Fitting a minibinder to an XRE-type protein

The surface this binder covers is mostly helical: a stretch of alanine, methionine and leucine side chains, bordered by charged residues and a short loop containing a glycine. It belongs to a predicted DNA-binding protein from Pseudomonadota with an XRE-type helix-turn-helix domain. The binder is a minibinder of 91 residues. All structures and binding effects described here come from computation, not measurement.

The target sequence, possibly one domain of the full protein: MEVQTFDDVFDALANTPAEAASMKARADLLGALVAHVKSWGVTQEVAAVRLGVTRPRINDLLRGKLGKFSLDALVDMATAAGLKLEIRIAEAA

The starting binder sequence: SSELLKELAKMKAKDVVKIVVPRLKKALKMDLVGRMAALVELIMIVSTLFKNAKDPKDKKTYKELFKKLKKALMSVEKKDIEDIIKYYESQ

Modelled complex:
């Protein structure tokens, strides 16, 4: 029998499904936001002004730097971009 | 996605990895949004395989793969995807 710490087992069981769902939500929203911002056909500087963020922040967004954006940050940016979020929840099969 | 999960759930984790590598190679040929979508699909599948795996060796393999896929998704850098491919092809 392999000796494992409680933290290792707990982390593996408790975090993976929740992390996956969080990453999916963030990736989906980031992808939609990128497509929307690109549809404006404007410079990164103009996009930054519209979203109320810095130009480097827009560059990170457009490069898909998901690790730099919390779900809250993405929701804030989507709202600033004029997007309306509607969340659908269903039981997993 | 659901059909891929059903196929992979029947396999040992070492064999699942052999199916994941070609999909990562395909993801490298996609644009940003496509790469993100491909990584998310694999992350969701591996998360489920990890949850359902009973063999400790399989669980360990899925945990490692999940961490690598997570890193690649968070950066969306092609290098991180290439590193995963290189790692599993070198084993």

At the start, the binder's third helix lays Met36, Val40, Ile43 and Met44 along the target helix that carries Ala20, Met23, Lys24, Ala27 and Leu30. Its fourth helix gathers Phe66, Lys70, Leu73 and Met74 around target Met23.

The first step is L73P, in the fourth helix, which presumably leaves the binder inferior to the starting design at binding the target. Binder Leu73 rests against target Met23 and Leu66, and with proline there the complex can no longer be modelled reliably. Proline has less reach and lacks the backbone NH that a helix uses for hydrogen bonding, so both packing and helix may suffer. The leucine stays.

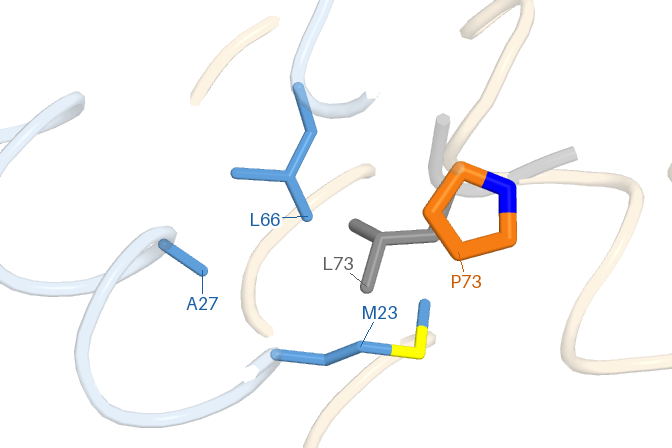
L73P beside target Met23, Ala27 and Leu66, with the old side chain in gray, the new one in orange and target residues in blue. Each close-up shows one of several predicted models, with close polar atoms joined by dashes; the discussion ignores those that don't recur across predictions.

L32I, in the third helix, is likely a wash. Binder Leu32 lies against target Arg63 and Gly64. Isoleucine, the same size but branched closer to the backbone, keeps only Arg63, while neighbouring binder Val33 picks up target Val34. These small shifts may cancel, and the substitution is not kept.

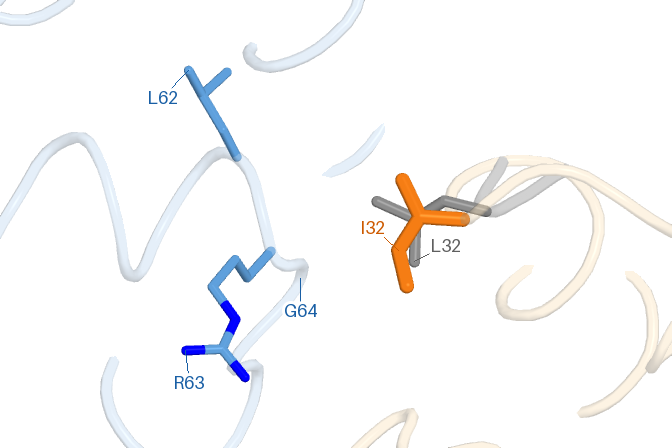
L32I near target Leu62, Arg63 and Gly64.

With F66Y, in the fourth helix, predicted affinity for the target rises. Binder Phe66 sits among target Thr16, Glu19, Ala20 and Met23. Tyrosine gives up Ala20 but holds the others and adds a hydrogen bond to Glu19. That bond is a plausible source of the gain, since a ring tipped with a hydroxyl suits a spot where a methionine meets a carboxylate. This becomes the best design so far, and Tyr66 is carried forward.

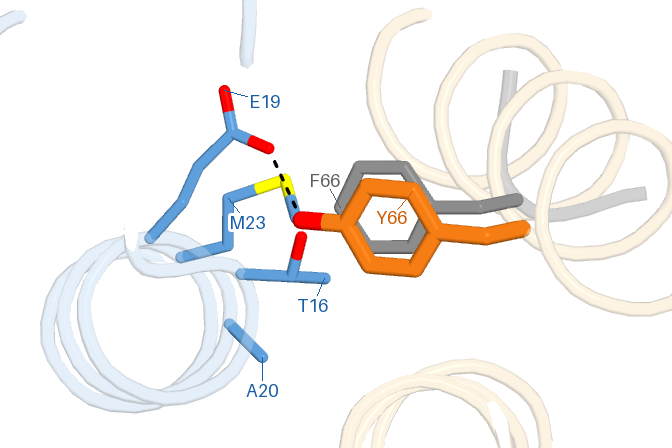
F66Y among target Thr16, Glu19, Ala20 and Met23.

In terms of binding, E7K presumably puts the binder on par with the best design so far. Position 7 is in the binder's first helix, where neither glutamate nor lysine keeps up any contact with the target. The charge reversal appears too remote to matter, so Glu7 remains.

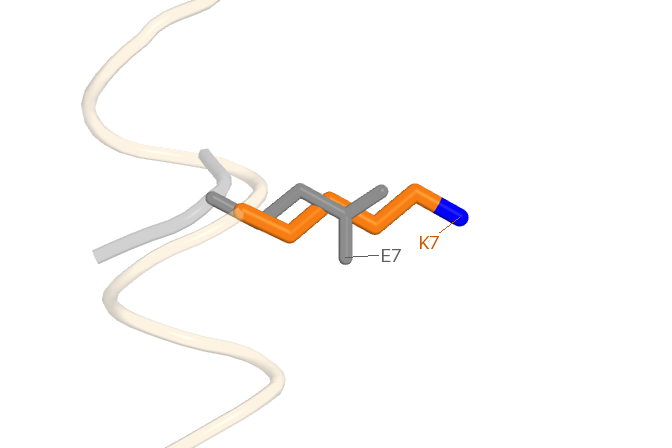
E7K, with no target residue close enough to draw.

F50Y, in the third helix, is likely to make little difference. The ring trades a contact with target Thr16 for one with Asn15, which binder Tyr66 now touches too. The chemical change is the same as in F66Y, but here the hydroxyl gains no hydrogen bond to the target, which may be why it earns nothing. The binder keeps Phe50.

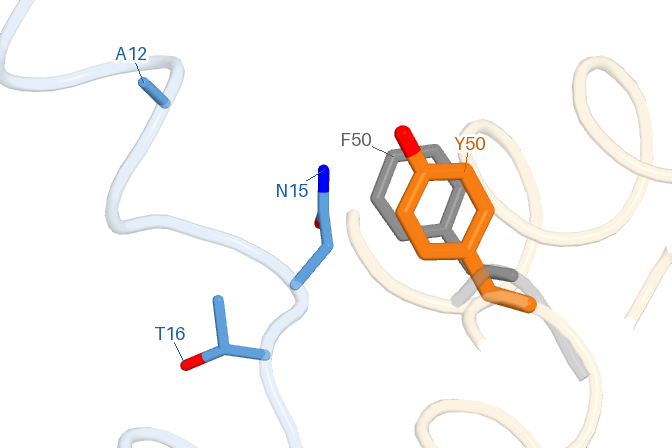
F50Y beside target Ala12, Asn15 and Thr16.

For the Y66R variant, predicted affinity falls sharply. Binder Tyr66 lies against target Thr16, Glu19 and Met23 and hydrogen bonds to the glutamate, whereas the arginine variant has no trustworthy placement on the target. Arginine might look like a natural partner for Glu19, but a flexible, charged chain probably cannot replace the packing that phenylalanine and tyrosine both supply. The tyrosine stays.

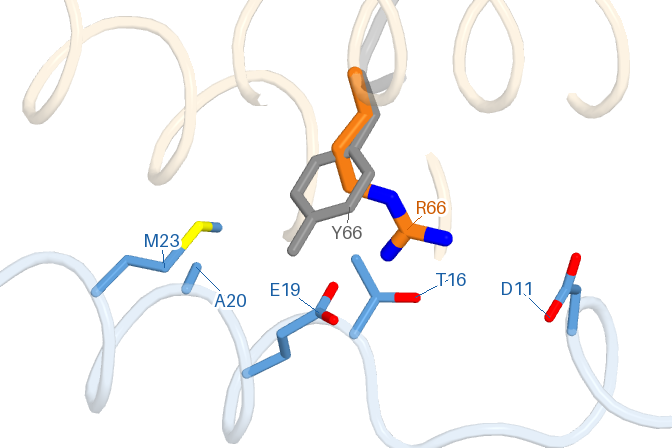
Y66R laid onto the earlier design's pose, with target Asp11, Thr16, Glu19, Ala20 and Met23.

L73E presumably makes the binder far inferior to the best design so far. The leucine that covered target Met23 and Leu66 is gone, and no dependable bound arrangement emerges. A likely reason is that glutamate would have to shed water to sit against those nonpolar side chains, with little to compensate. The substitution is dropped.

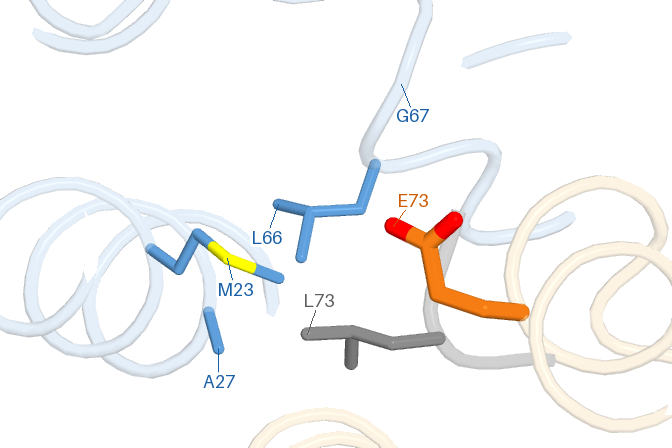
L73E with target Met23, Ala27, Leu66 and Gly67.

V33M, in the third helix, is likely neutral. Binder Val33 sits against target Gly31, while the longer methionine only grazes Leu30, Gly31 and Val34. Binder Tyr66 gains a hydrogen bond to the backbone of target Ala20, without a net benefit. The extra length seems to find no snug place, and valine is retained.

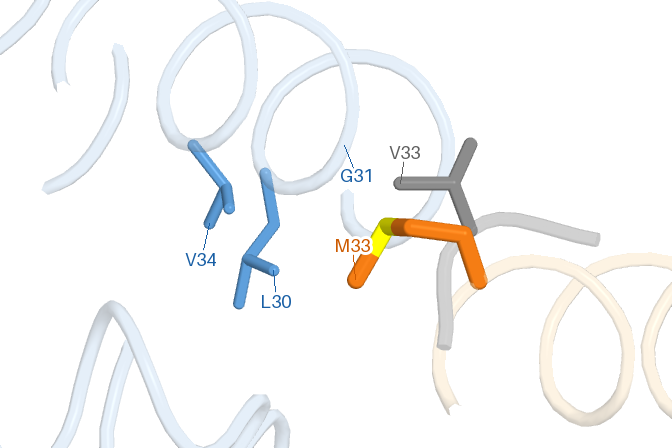
V33M near target Leu30, Gly31 and Val34.

For M36L, a turn further along the same helix, predicted affinity stays level. Binder Met36 presses against target Ala27 and Leu30, and leucine makes only light contact with those two and Gly31. A shorter side chain that is still hydrophobic appears adequate, but it offers no advantage and is not adopted.

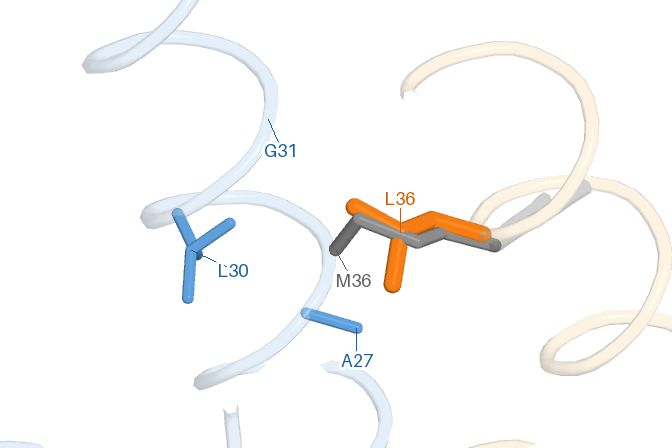
M36L facing target Ala27, Leu30 and Gly31.

M74E, in the fourth helix, is likely a wash. Binder Met74 leans on target Met23 and Leu66. Glutamate loses that packing but touches target Gly67, and its backbone hydrogen bonds to the backbones of Leu66 and Gly67. Binder Tyr66 also reaches target Asn15. Such backbone bonds, seen with methionine in the starting design too, need no particular side chain, which may explain why this position accepts a charge that its neighbour does not. Met74 is kept.

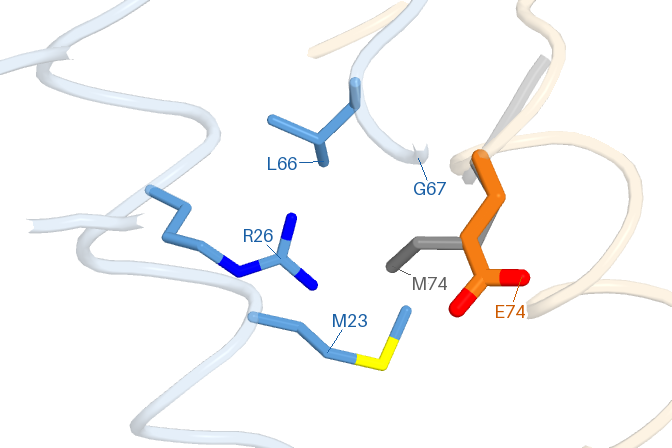
M74E beside target Met23, Arg26, Leu66 and Gly67.

With M36D, predicted affinity drops steeply. In place of methionine's fit against target Ala27 and Leu30, there is no convincing model of the complex. Since leucine is tolerated here, the trouble is probably aspartate itself, which is short, charged and a poor helix former facing a nonpolar patch. The binder keeps Met36.

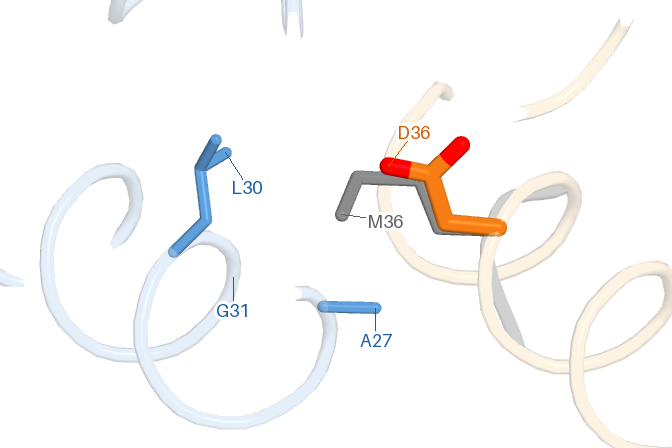
M36D laid onto the earlier design's pose, with target Ala27, Leu30 and Gly31.

L73D is expected to leave the binder much weaker than the best design so far. Again the residue covering target Met23 and Leu66 is replaced, and again the binder cannot be placed with any certainty. Proline, glutamate and aspartate all take away leucine's hydrophobic reach, the simplest explanation that covers all three. Leu73 remains.

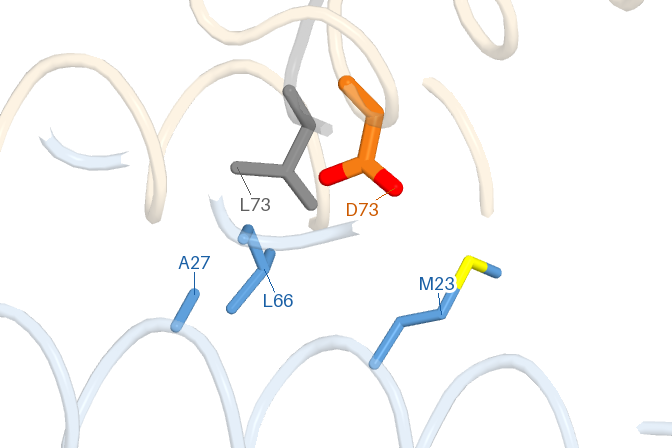
L73D near target Met23, Ala27 and Leu66.

K63L, in the fourth helix, is likely an even trade. Binder Lys63 hydrogen bonds to the backbone of target Asp8, whereas leucine settles against Ala12. Binder Phe50 gains target Ala12 and Leu13, but binder Met44 loses target Ala21 and binder Lys51 loses target Pro17. The contacts seem to be redistributed to no overall effect, so the lysine stays.

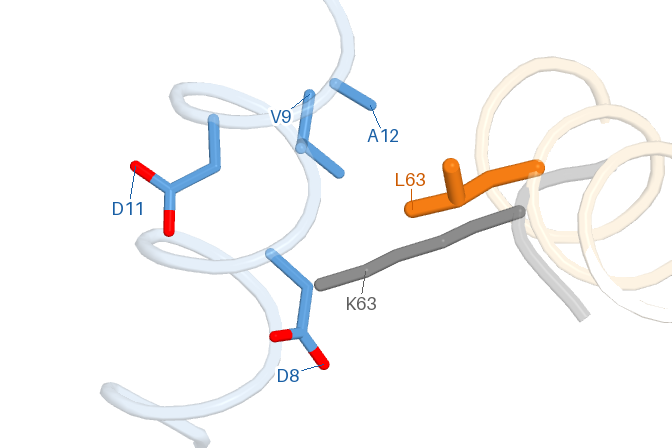
K63L with target Asp8, Val9, Asp11 and Ala12.

For the F50Q variant, computed affinity holds steady. Binder Phe50 touches target Thr16, and glutamine has no lasting contact at all. Together with F50Y, this suggests that the ring contributes little to the interface. The substitution is not carried forward.

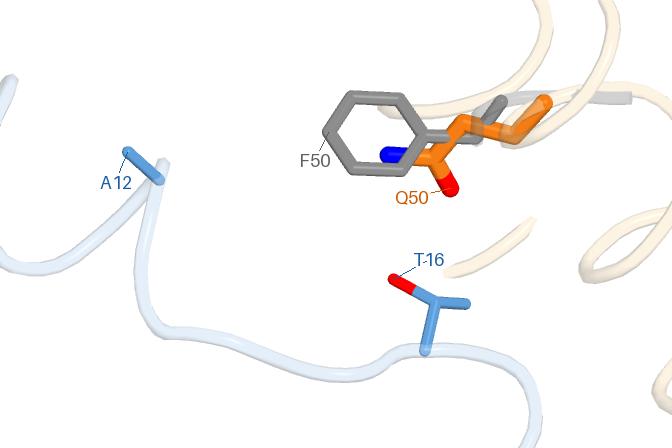
F50Q near target Ala12 and Thr16.

K63W presumably leaves binding on par with the best design so far. Tryptophan exchanges the hydrogen bond to target Asp8 for contacts with Met1 and Ala12. As with leucine, binder Phe50 gains target Ala12 and Leu13 while binder Lys51 loses target Pro17. Even a large ring apparently buys nothing here, and Lys63 is retained.

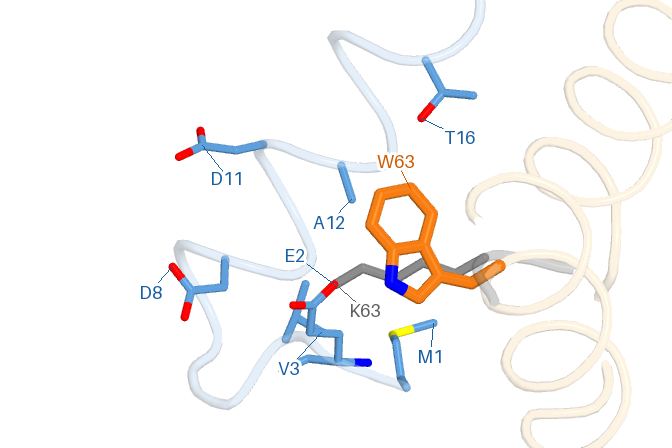
K63W among target residues including Met1, Asp8, Asp11 and Ala12.

V76G, in the loop after the fourth helix, is likely a large improvement. Binder Val76 rests on target Gly64, while glycine merely brushes Arg63 and Gly64. Elsewhere, binder Tyr66 gains target Asn15, and binder Lys70 loses its packing against target Glu19, though the two form a salt bridge in the new model. These contacts do not explain so large a gain. Glycine may relieve crowding or let the loop take a more comfortable shape, but that is conjecture. The substitution is kept.

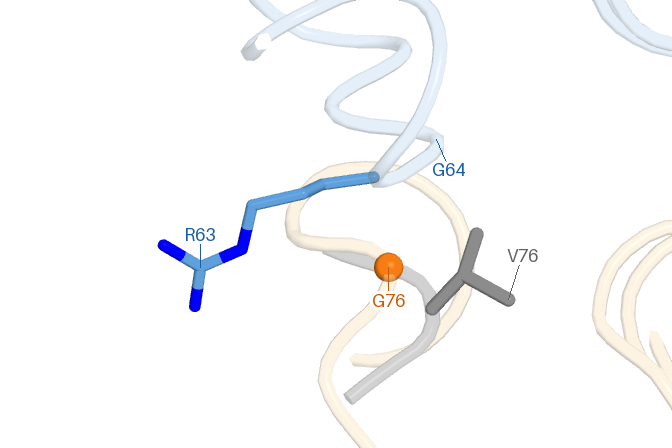
V76G beside target Arg63 and Gly64.

The best design overall is F66Y/V76G, which is predicted to bind far better than the start and has a confidently modelled interface.

Its sequence: SSELLKELAKMKAKDVVKIVVPRLKKALKMDLVGRMAALVELIMIVSTLFKNAKDPKDKKTYKELYKKLKKALMSGEKKDIEDIIKYYESQ

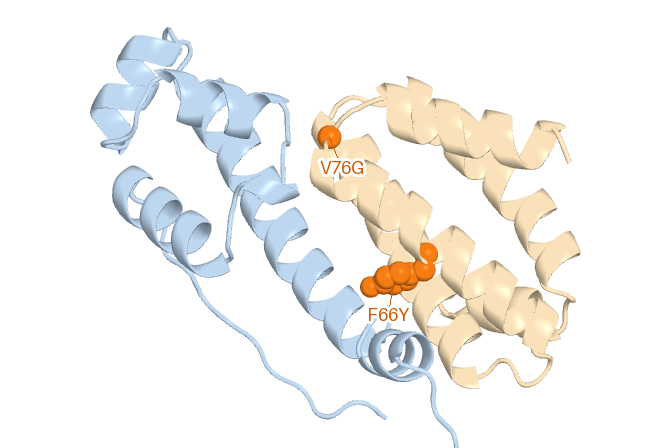
The whole final complex, with the target in pale blue, the binder in pale orange and the F66Y/V76G positions as orange spheres.

The predictions favor a binder that covers target Met23 and its nonpolar neighbours with hydrophobic side chains. That means leucine at binder position 73, against target Met23 and Leu66, and methionine or leucine at binder position 36, over target Ala27 and Leu30. Binder position 66 calls for an aromatic ring, preferably a tyrosine that can hydrogen bond to target Glu19. In the binder's loop, glycine is strongly preferred to valine at position 76.

Binder Val40, Ile43, Met44 and Lys70 also line the modelled interface, though no step tests them. Binder positions 32, 33, 50, 63 and 74 accept the substitutions tried without benefiting from them. The changes to avoid are aspartate at 36, an acidic residue or proline at 73, and arginine in place of the ring at 66, however inviting the target's nearby glutamate looks.